Substitutions in a nanobody designed against a grass Bet v I family protein

A phenylalanine on a strand of the target gives this binding site its one aromatic side chain, among glycines, hydrophobic helix residues and several acidic groups. The target is a Bet v I/Major latex protein domain-containing protein from Poaceae, possibly one domain of it, and the binder is a 118-residue nanobody. All structures and binding outcomes here are computed, not measured.

Target sequence: MKGSKSHELEADVSASELWAIYGTLRAAELLPELLPQVLAKTEVLSGDGGVGTILLLTFTQGGTGTEKFVKVDNENYVKEAVAIDGDMLKAGFLSYMIRLEIISKGPDSSVIRSTVEYEFDDGRAELEGLVSTEPLAAAAEVFSKPRSQPSSHVEWRRSYCSRDPDHVA

Starting binder: QLQLVESGGGLVQAGGSLRLSCTASGSTAAMGWFRQGPGKEREFVASIIVVAGLTYYADSVKGRFTISRDNAKNTLYLQMNSLKSEDTAVYYCAAVEPGRFPFYPNHWGKGTRVTVSS

Backbone model:
């Protein structure tokens, strides 16, 4: 069974500014800083941000994912990364791929489209419940903001989490 | 609305054992345990991805704690052996419903207190 889930965010940021983050290793550098509740760290195991780059993602509650960049299209602002190791493959996914697309809508306007494409055996339909665009949506939110506003000031993260346990009101 | 109810906390001597339980009111993609010690921030202890049976442990508890789940009872367990004074904390059950990111809990229990005396 093959499937796909997508999320889109309209951003008041130019496509070239967003691509400076998504199209380089800058995204990997920023994510543990801006989303520490999701990612504990990112490690570049190989590569410089182009095709063939391998990242190890360590999630805050202990999971991991290893992904390889298989497409980095600087003309069309498209990046594709495939899981080559980690928890999604261990759970039984036959393939798990992320596509990031930046679509220009004007000199100061873009859409960030994040897509998960996946495959698992037909007898494993319960794996559908593990597929989520939420981390990609969170990344899009923080990258669409000026850098002078780090994740500690972005309130939308509270709305996708019922409560941060350290900030119960 | 998914609800989580913990039990099993108490006072125990160092080197002893306790078993924590957490019952969920509905389906979960992942469940886990976090703890908050005196004067400390809440920290990860252990988790399980429900449909895959994959388990994860913080380095500080590996080899001493075992996470498990009874799927029929929708109940998560934490077997805590060889307890140390550093394990003194309020222990929180955490869960993620299906379709949400399984490594970021969005439901929390009220906690159960564990005190390890010297």
């Amino acid at each position: 069974m093959k499937g796909s889930k997508s999320h889109e965010l309209e951003a008041d940021v130019s496509a070239s500014e967003l691509w400076a983050i998504y199209g380089t290793l800058r995204a990997a550098e920023l994510l543990p800083e801006l989303l520490p509740q999701v990612l504990a760290k990112t490690e570049v195991l190989s590569g410089d941000g182009g095709v063939g780059t391998i990242l190890l993602l360590t999630f805050t509650q202990g999971g991991t994912g290893t992904e390889k960049f298989v497409k980095v299209d600087n003309e069309n602002y498209v990046k594709e990364a495939v899981a080559i190791d980690g928890d999604m493959l261990k759970a039984g996914f036959l393939s798990y791929m992320i596509r990031l697309e930046i679509i220009s809508k004007g000199p100061d306007s873009s859409v960030i489209r994040s897509t998960v494409e996946y495959e698992f055996d037909d007898g494993r339909a319960e794996l559908e419940g593990l597929v989520s665009t939420e981390p990609l949506a969170a990344a899009a939110e923080v990258f669409s903001k000026p850098r002078s506003q780090p994740s500690s000031h972005v309130e939308w993260r509270r709305s996708y989490c019922s409560r941060d346990p350290d900030h119960v009101a | 609305q998914l609800q989580l109810v913990e039990s099993g906390g108490g006072l125990v001597q160092a080197g002893g054992s306790l078993r924590l339980s957490c019952t969920a009111s509905g389906s979960t993609a992942a469940m886990g345990w976090f703890r908050q010690g005196p004067g400390k921030e809440r920290e990860f202890v252990a988790s399980i991805i429900v449909v895959a049976g994959l388990t994860y442990y913080a380095d500080s508890v590996k080899g001493r704690f075992t996470i498990s789940r009874d799927n029929a009872k929708n109940t998560l367990y934490l077997q805590m052996n060889s307890l140390k004074s550093e394990d003194t904390a309020v222990y929180y059950c955490a869960a993620v419903e299906p379709g949400r990111f399984p490594f970021y809990p969005n439901h929390w229990g009220k906690g159960t207190r564990v005190t390890v005396s010297s």

Initially, binder residues Ile49, Val51, Ala52 and Leu54 lie against target helices, Phe34 and Phe44 meet target Gln61, and the binder loop from Gly99 to Pro105 reaches that phenylalanine, target Phe59. Each round alters the parent sequence, meaning the best binder so far, and is judged against it. Substitutions carry forward only where stated.

Round 1 makes Y56H, at a tyrosine that rests on target Gly62, Gly63 and Asp87 and hydrogen-bonds to the aspartate. The substitution is predicted to strengthen binding and is kept. Histidine preserves the hydrogen bond and glycine contacts, while binder Phe44 gains target Gly62 and binder Ile49 gains target Asp87. The smaller ring may let its neighbors settle closer.

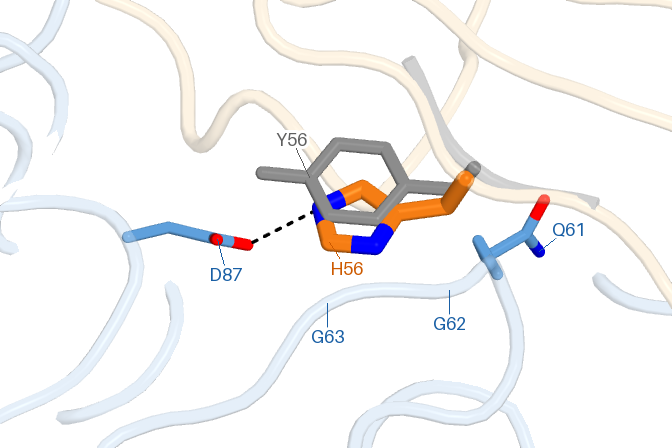
Y56H beside target Gly62, Gly63 and Asp87, with the old side chain gray, the new one orange and target residues blue. These views use one predicted model apiece and draw its polar contacts as dashes; some don't hold up in repeat predictions, and the text doesn't count them.

In round 2, F103N replaces a ring lying against target Phe59, Gly62, Gly63 and Asp87. The change is computed to be favorable and joins the parent sequence. Asparagine keeps only target Phe59, but binder Ser47 gains a hydrogen bond to the backbone of target Gln61. Less bulk may suit this glycine-rich strand.

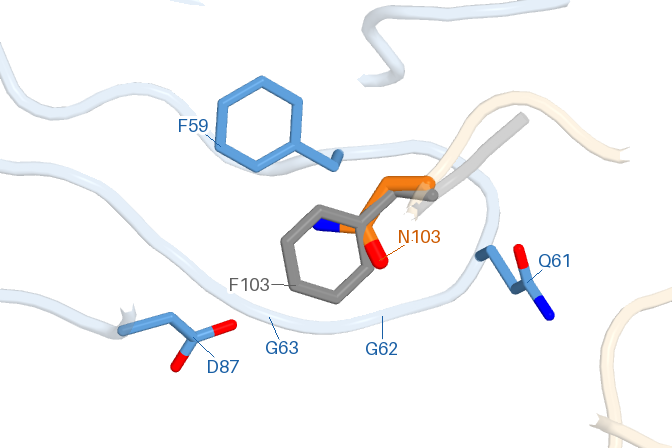
F103N with target Phe59, Gln61 and Asp87.

Round 3 tests F101L, where phenylalanine contacts target Phe59 and Pro135 and its backbone hydrogen-bonds to target Ser132. The variant is expected to be a much weaker binder. Leucine retains only the proline contact, suggesting that it lacks the reach and flat face needed to engage target Phe59.

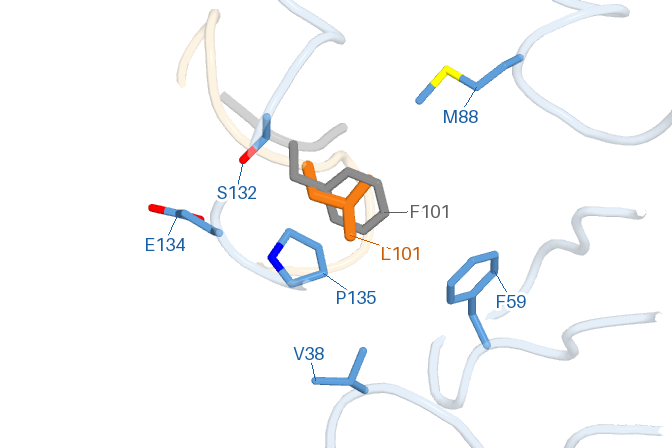
F101L with target Phe59, Ser132 and Pro135.

Round 4 introduces A52L at an alanine that sits against Ala91 in a target helix. Binding is predicted to weaken greatly. No reliable bound arrangement emerges, so the new contacts are unknown, but there may be room for little more than a methyl group.

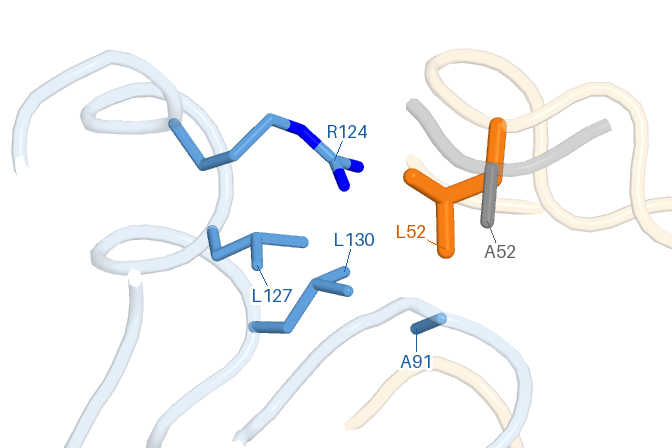
A52L near target Ala91, Leu127 and Leu130.

Round 5 pairs V51Y with F101M. The valine touches target Glu126 and Leu130, and the phenylalanine spans target Phe59 and Pro135. Together they are computed to be highly unfavorable, and the binder cannot be placed with confidence. Crowding by tyrosine or loss of the phenylalanine ring could each be responsible.

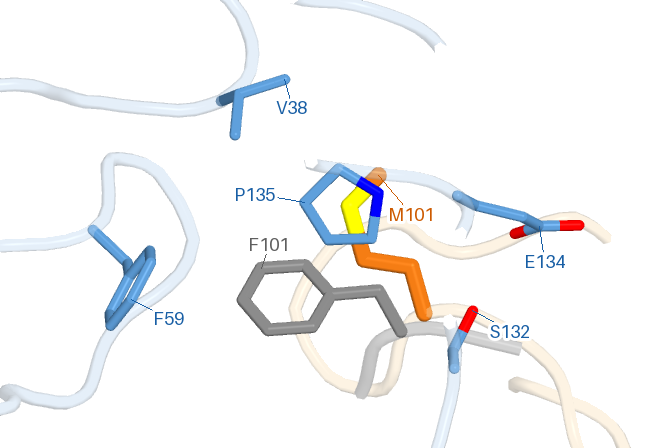
F101M near target Phe59 and Pro135.

In round 6, V96Q changes a valine that only grazes target Gln61. A weaker binder is expected. Glutamine finds no lasting partner on the target, and binder Phe101 loses its backbone hydrogen bond to target Ser132, so the valine may help indirectly by supporting the binder loop.

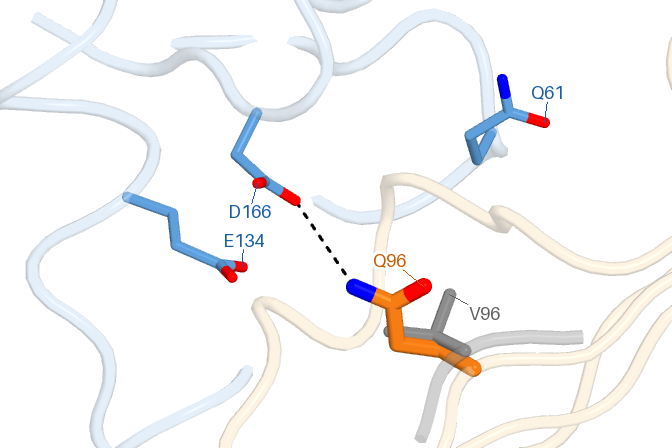
V96Q with target Gln61 and Glu134.

Round 7 makes A29W, at an alanine in faint contact with target Gly129 and Leu130. This is predicted to weaken binding sharply. Tryptophan leans on target Gly129 and binder Phe101 on target Ser132, but binder Gly99 loses its backbone hydrogen bond to target Gly129, and binder Ile49 leaves target Asp87. The large ring probably wedges the backbones apart.

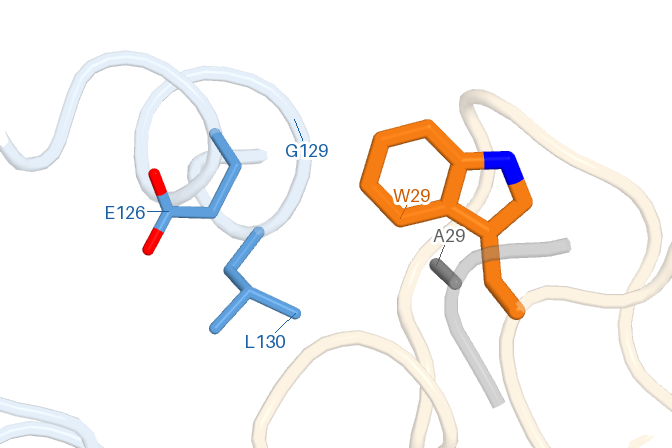
A29W beside target Glu126, Gly129 and Leu130.

Round 8 tries R100I, where arginine lies against target Glu134 and forms a salt bridge with it. The result is computed to be very unfavorable. Isoleucine still touches the glutamate but cannot pair with its charge, which is the likely cost. The hydrogen bond from binder Phe101 to target Ser132 also disappears.

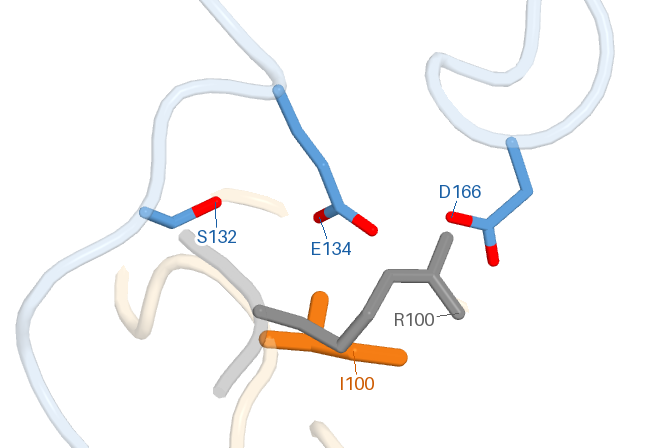
R100I with target Ser132 and Glu134.

In round 9, G99L replaces a glycine hydrogen-bonded, backbone to backbone, with target Gly129. The variant is expected to be a far weaker binder. Leucine keeps that bond, adds packing there and makes a backbone hydrogen bond to target Ser132 as binder Phe101 loses its own. These contacts hardly explain the drop; the loop may need glycine's backbone freedom.

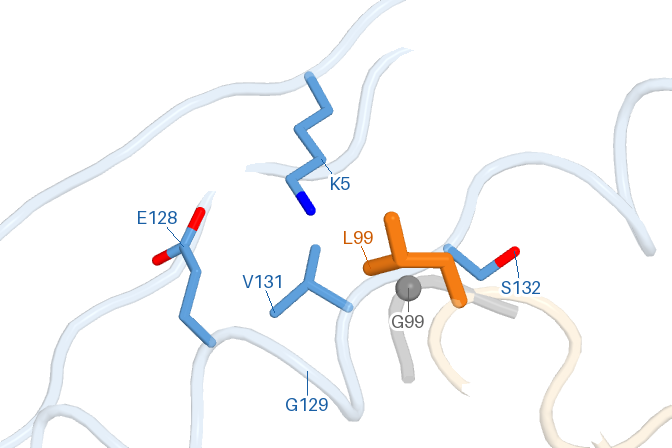
G99L with target Gly129 and Ser132.

Round 10 applies F101S to the ring that meets target Phe59 and Pro135. Much weaker binding is predicted, with no dependable model of the complex. A small polar serine presumably cannot cover this hydrophobic patch.

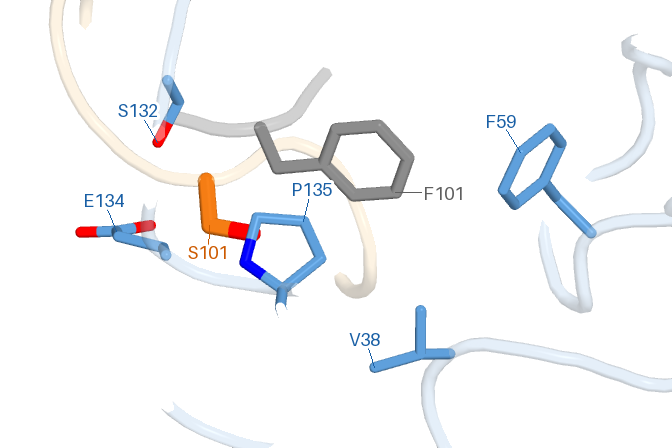
F101S laid onto the earlier design's pose, near target Phe59 and Pro135.

Round 11 combines L54I and P102I. The leucine contacts target Asp87, Lys90 and Ala91, and the proline contacts target Leu130. The pair is predicted to strengthen binding, and both enter the parent sequence. Binder Ile54 keeps the same partners, while binder Ile102 adds target Met88. Binder Gly99 gains a backbone hydrogen bond to target Ser132, though binder Ser47 loses its bond to target Gln61. Extra hydrophobic packing is a plausible cause, but neither substitution is tested alone.

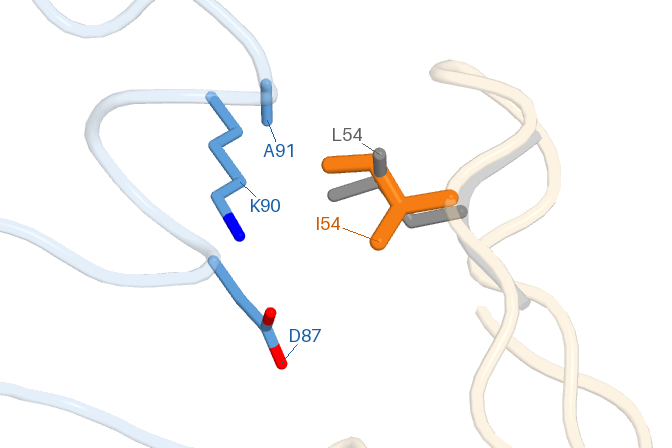
L54I against target Asp87, Lys90 and Ala91.

Round 12 reverses a charge with E97R, at a glutamate with no persistent target contact. Predicted binding is essentially unchanged, and the parent sequence stands. Arginine likewise finds no steady partner, which may explain the indifference, although binder His56 gains a hydrogen bond to the backbone of target Gly62.

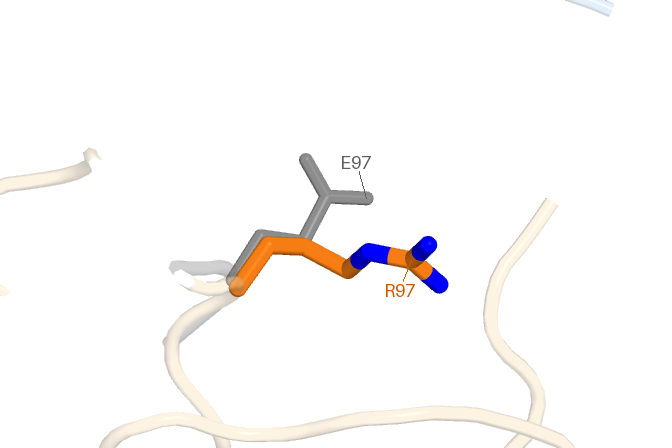
E97R with the old binder laid onto the new pose and no target residue close enough to draw.

Round 13 joins A52N, at the alanine facing target Ala91, with P105Y, at a proline that brushes target Gln61. The combination is computed to be strongly unfavorable, and the binder's placement becomes uncertain. Crowding at binder position 52 would agree with round 4, but the tyrosine may contribute too.

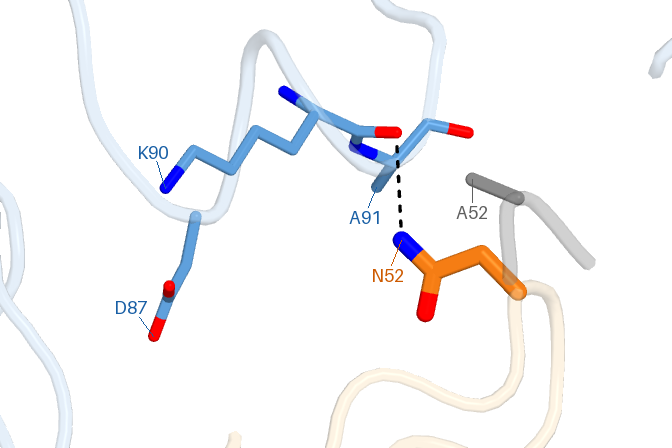
A52N near target Asp87, Lys90 and Ala91.

In round 14, F101P replaces a residue that now contacts target Val38, Phe59 and Pro135, with a backbone hydrogen bond to target Glu134. A much weaker binder is expected. Proline touches only target Glu134 and Pro135, the binder shifts, and its Ile54 leaves target Asp87. Proline lacks both an aromatic ring and a backbone amide hydrogen, and both absences may matter.

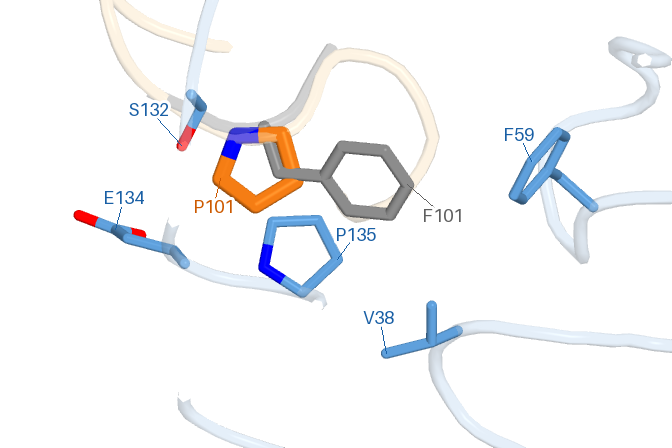
F101P with target Val38, Phe59, Glu134 and Pro135.

Round 15 makes A52Y and G99A, changing the alanine against target Ala91 and the glycine whose backbone bonds to target Gly129 and Ser132. The pair is predicted to weaken binding severely and yields no trustworthy complex. Both positions fared poorly with leucine, so added bulk at either could be the cause.

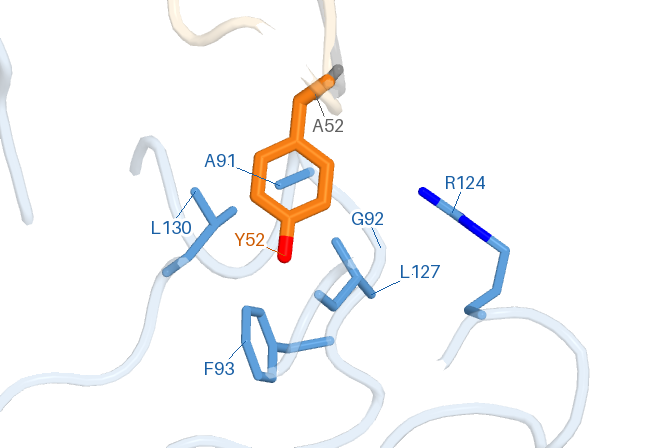
A52Y laid onto the earlier design's pose, near target Ala91, Leu127 and Leu130.

Round 16 tests Y104R, at a tyrosine resting on target loop residues Gln37 and Val38. The substitution is computed to be unfavorable. Arginine only skims these residues and target Gln61, and binder Ile54 loses target Asp87. A flexible charged chain probably covers this loop less well than a ring.

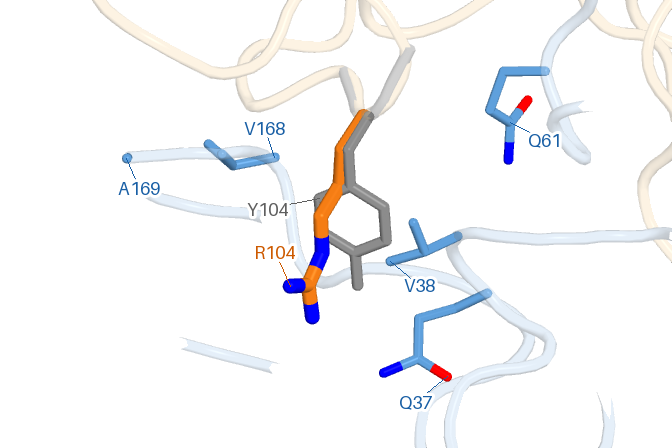
Y104R with target Gln37, Val38 and Gln61.

Round 17 couples the reversion H56Y with R100S. The histidine contacts target Gly62, Gly63 and Asp87, and the arginine pairs with target Glu134. This variant is expected to be a far weaker binder. Tyrosine still hydrogen-bonds to the aspartate, while serine trades the salt bridge for a hydrogen bond. Binder Phe44 and Ile54 lose target Gly62 and Asp87, respectively. Rounds 1 and 8 suggest that both substitutions carry a cost.

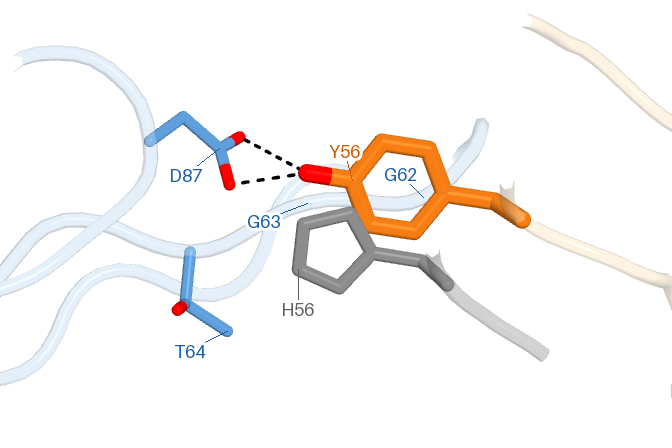
H56Y beside target Gly62, Gly63 and Asp87.

Round 18 introduces I54W, where isoleucine lies along target Asp87, Lys90 and Ala91. It is predicted to weaken binding greatly. Tryptophan hydrogen-bonds to the aspartate and touches the lysine but loses the alanine, suggesting that a compact aliphatic side chain fits this helix better.

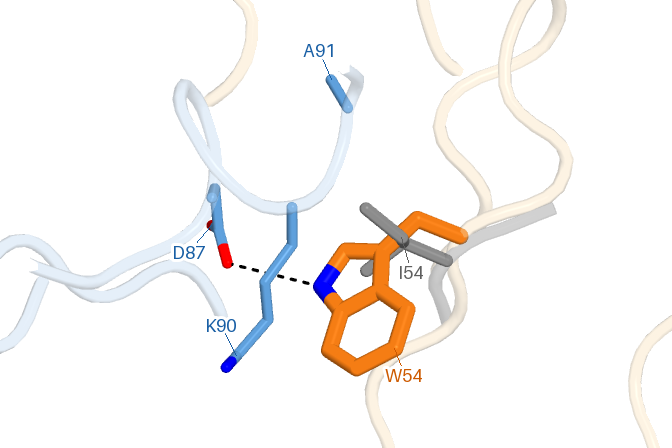
I54W against target Asp87, Lys90 and Ala91.

The best design overall comes from round 11 and carries L54I, Y56H, P102I and F103N. It is expected to be a much stronger binder than the starting design, and its interface is modelled with confidence.

Final binder: QLQLVESGGGLVQAGGSLRLSCTASGSTAAMGWFRQGPGKEREFVASIIVVAGITHYADSVKGRFTISRDNAKNTLYLQMNSLKSEDTAVYYCAAVEPGRFINYPNHWGKGTRVTVSS

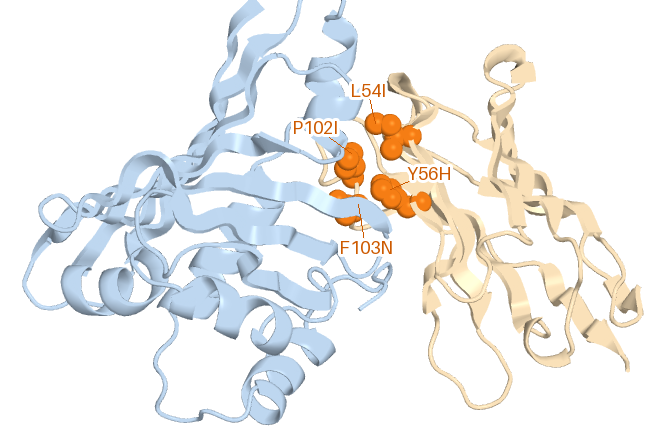
The final complex, with the target pale blue, the binder pale orange and side chains that differ from the start as orange spheres.

The predictions favor a binder with phenylalanine at position 101 against target Val38, Phe59 and Pro135, arginine at 100 paired with target Glu134, and glycine at 99 bonding through its backbone to target Gly129 and Ser132. Along the target helices they favor modest hydrophobic side chains: alanine at binder position 52 and, as a pair, isoleucines at 54 and 102. Near the target's glycine-rich strand, binder His56 and Asn103 are preferred to the larger aromatics they replace, whereas binder Tyr104 suits the target loop better than arginine.

They disfavor added bulk at binder positions 29, 52, 54 and 99, glutamine at 96, and loss of the ring at 101 or the charge at 100, while either charge is tolerated at 97. A new contact from a larger side chain appears to be worth little here when it displaces existing packing or backbone hydrogen bonds.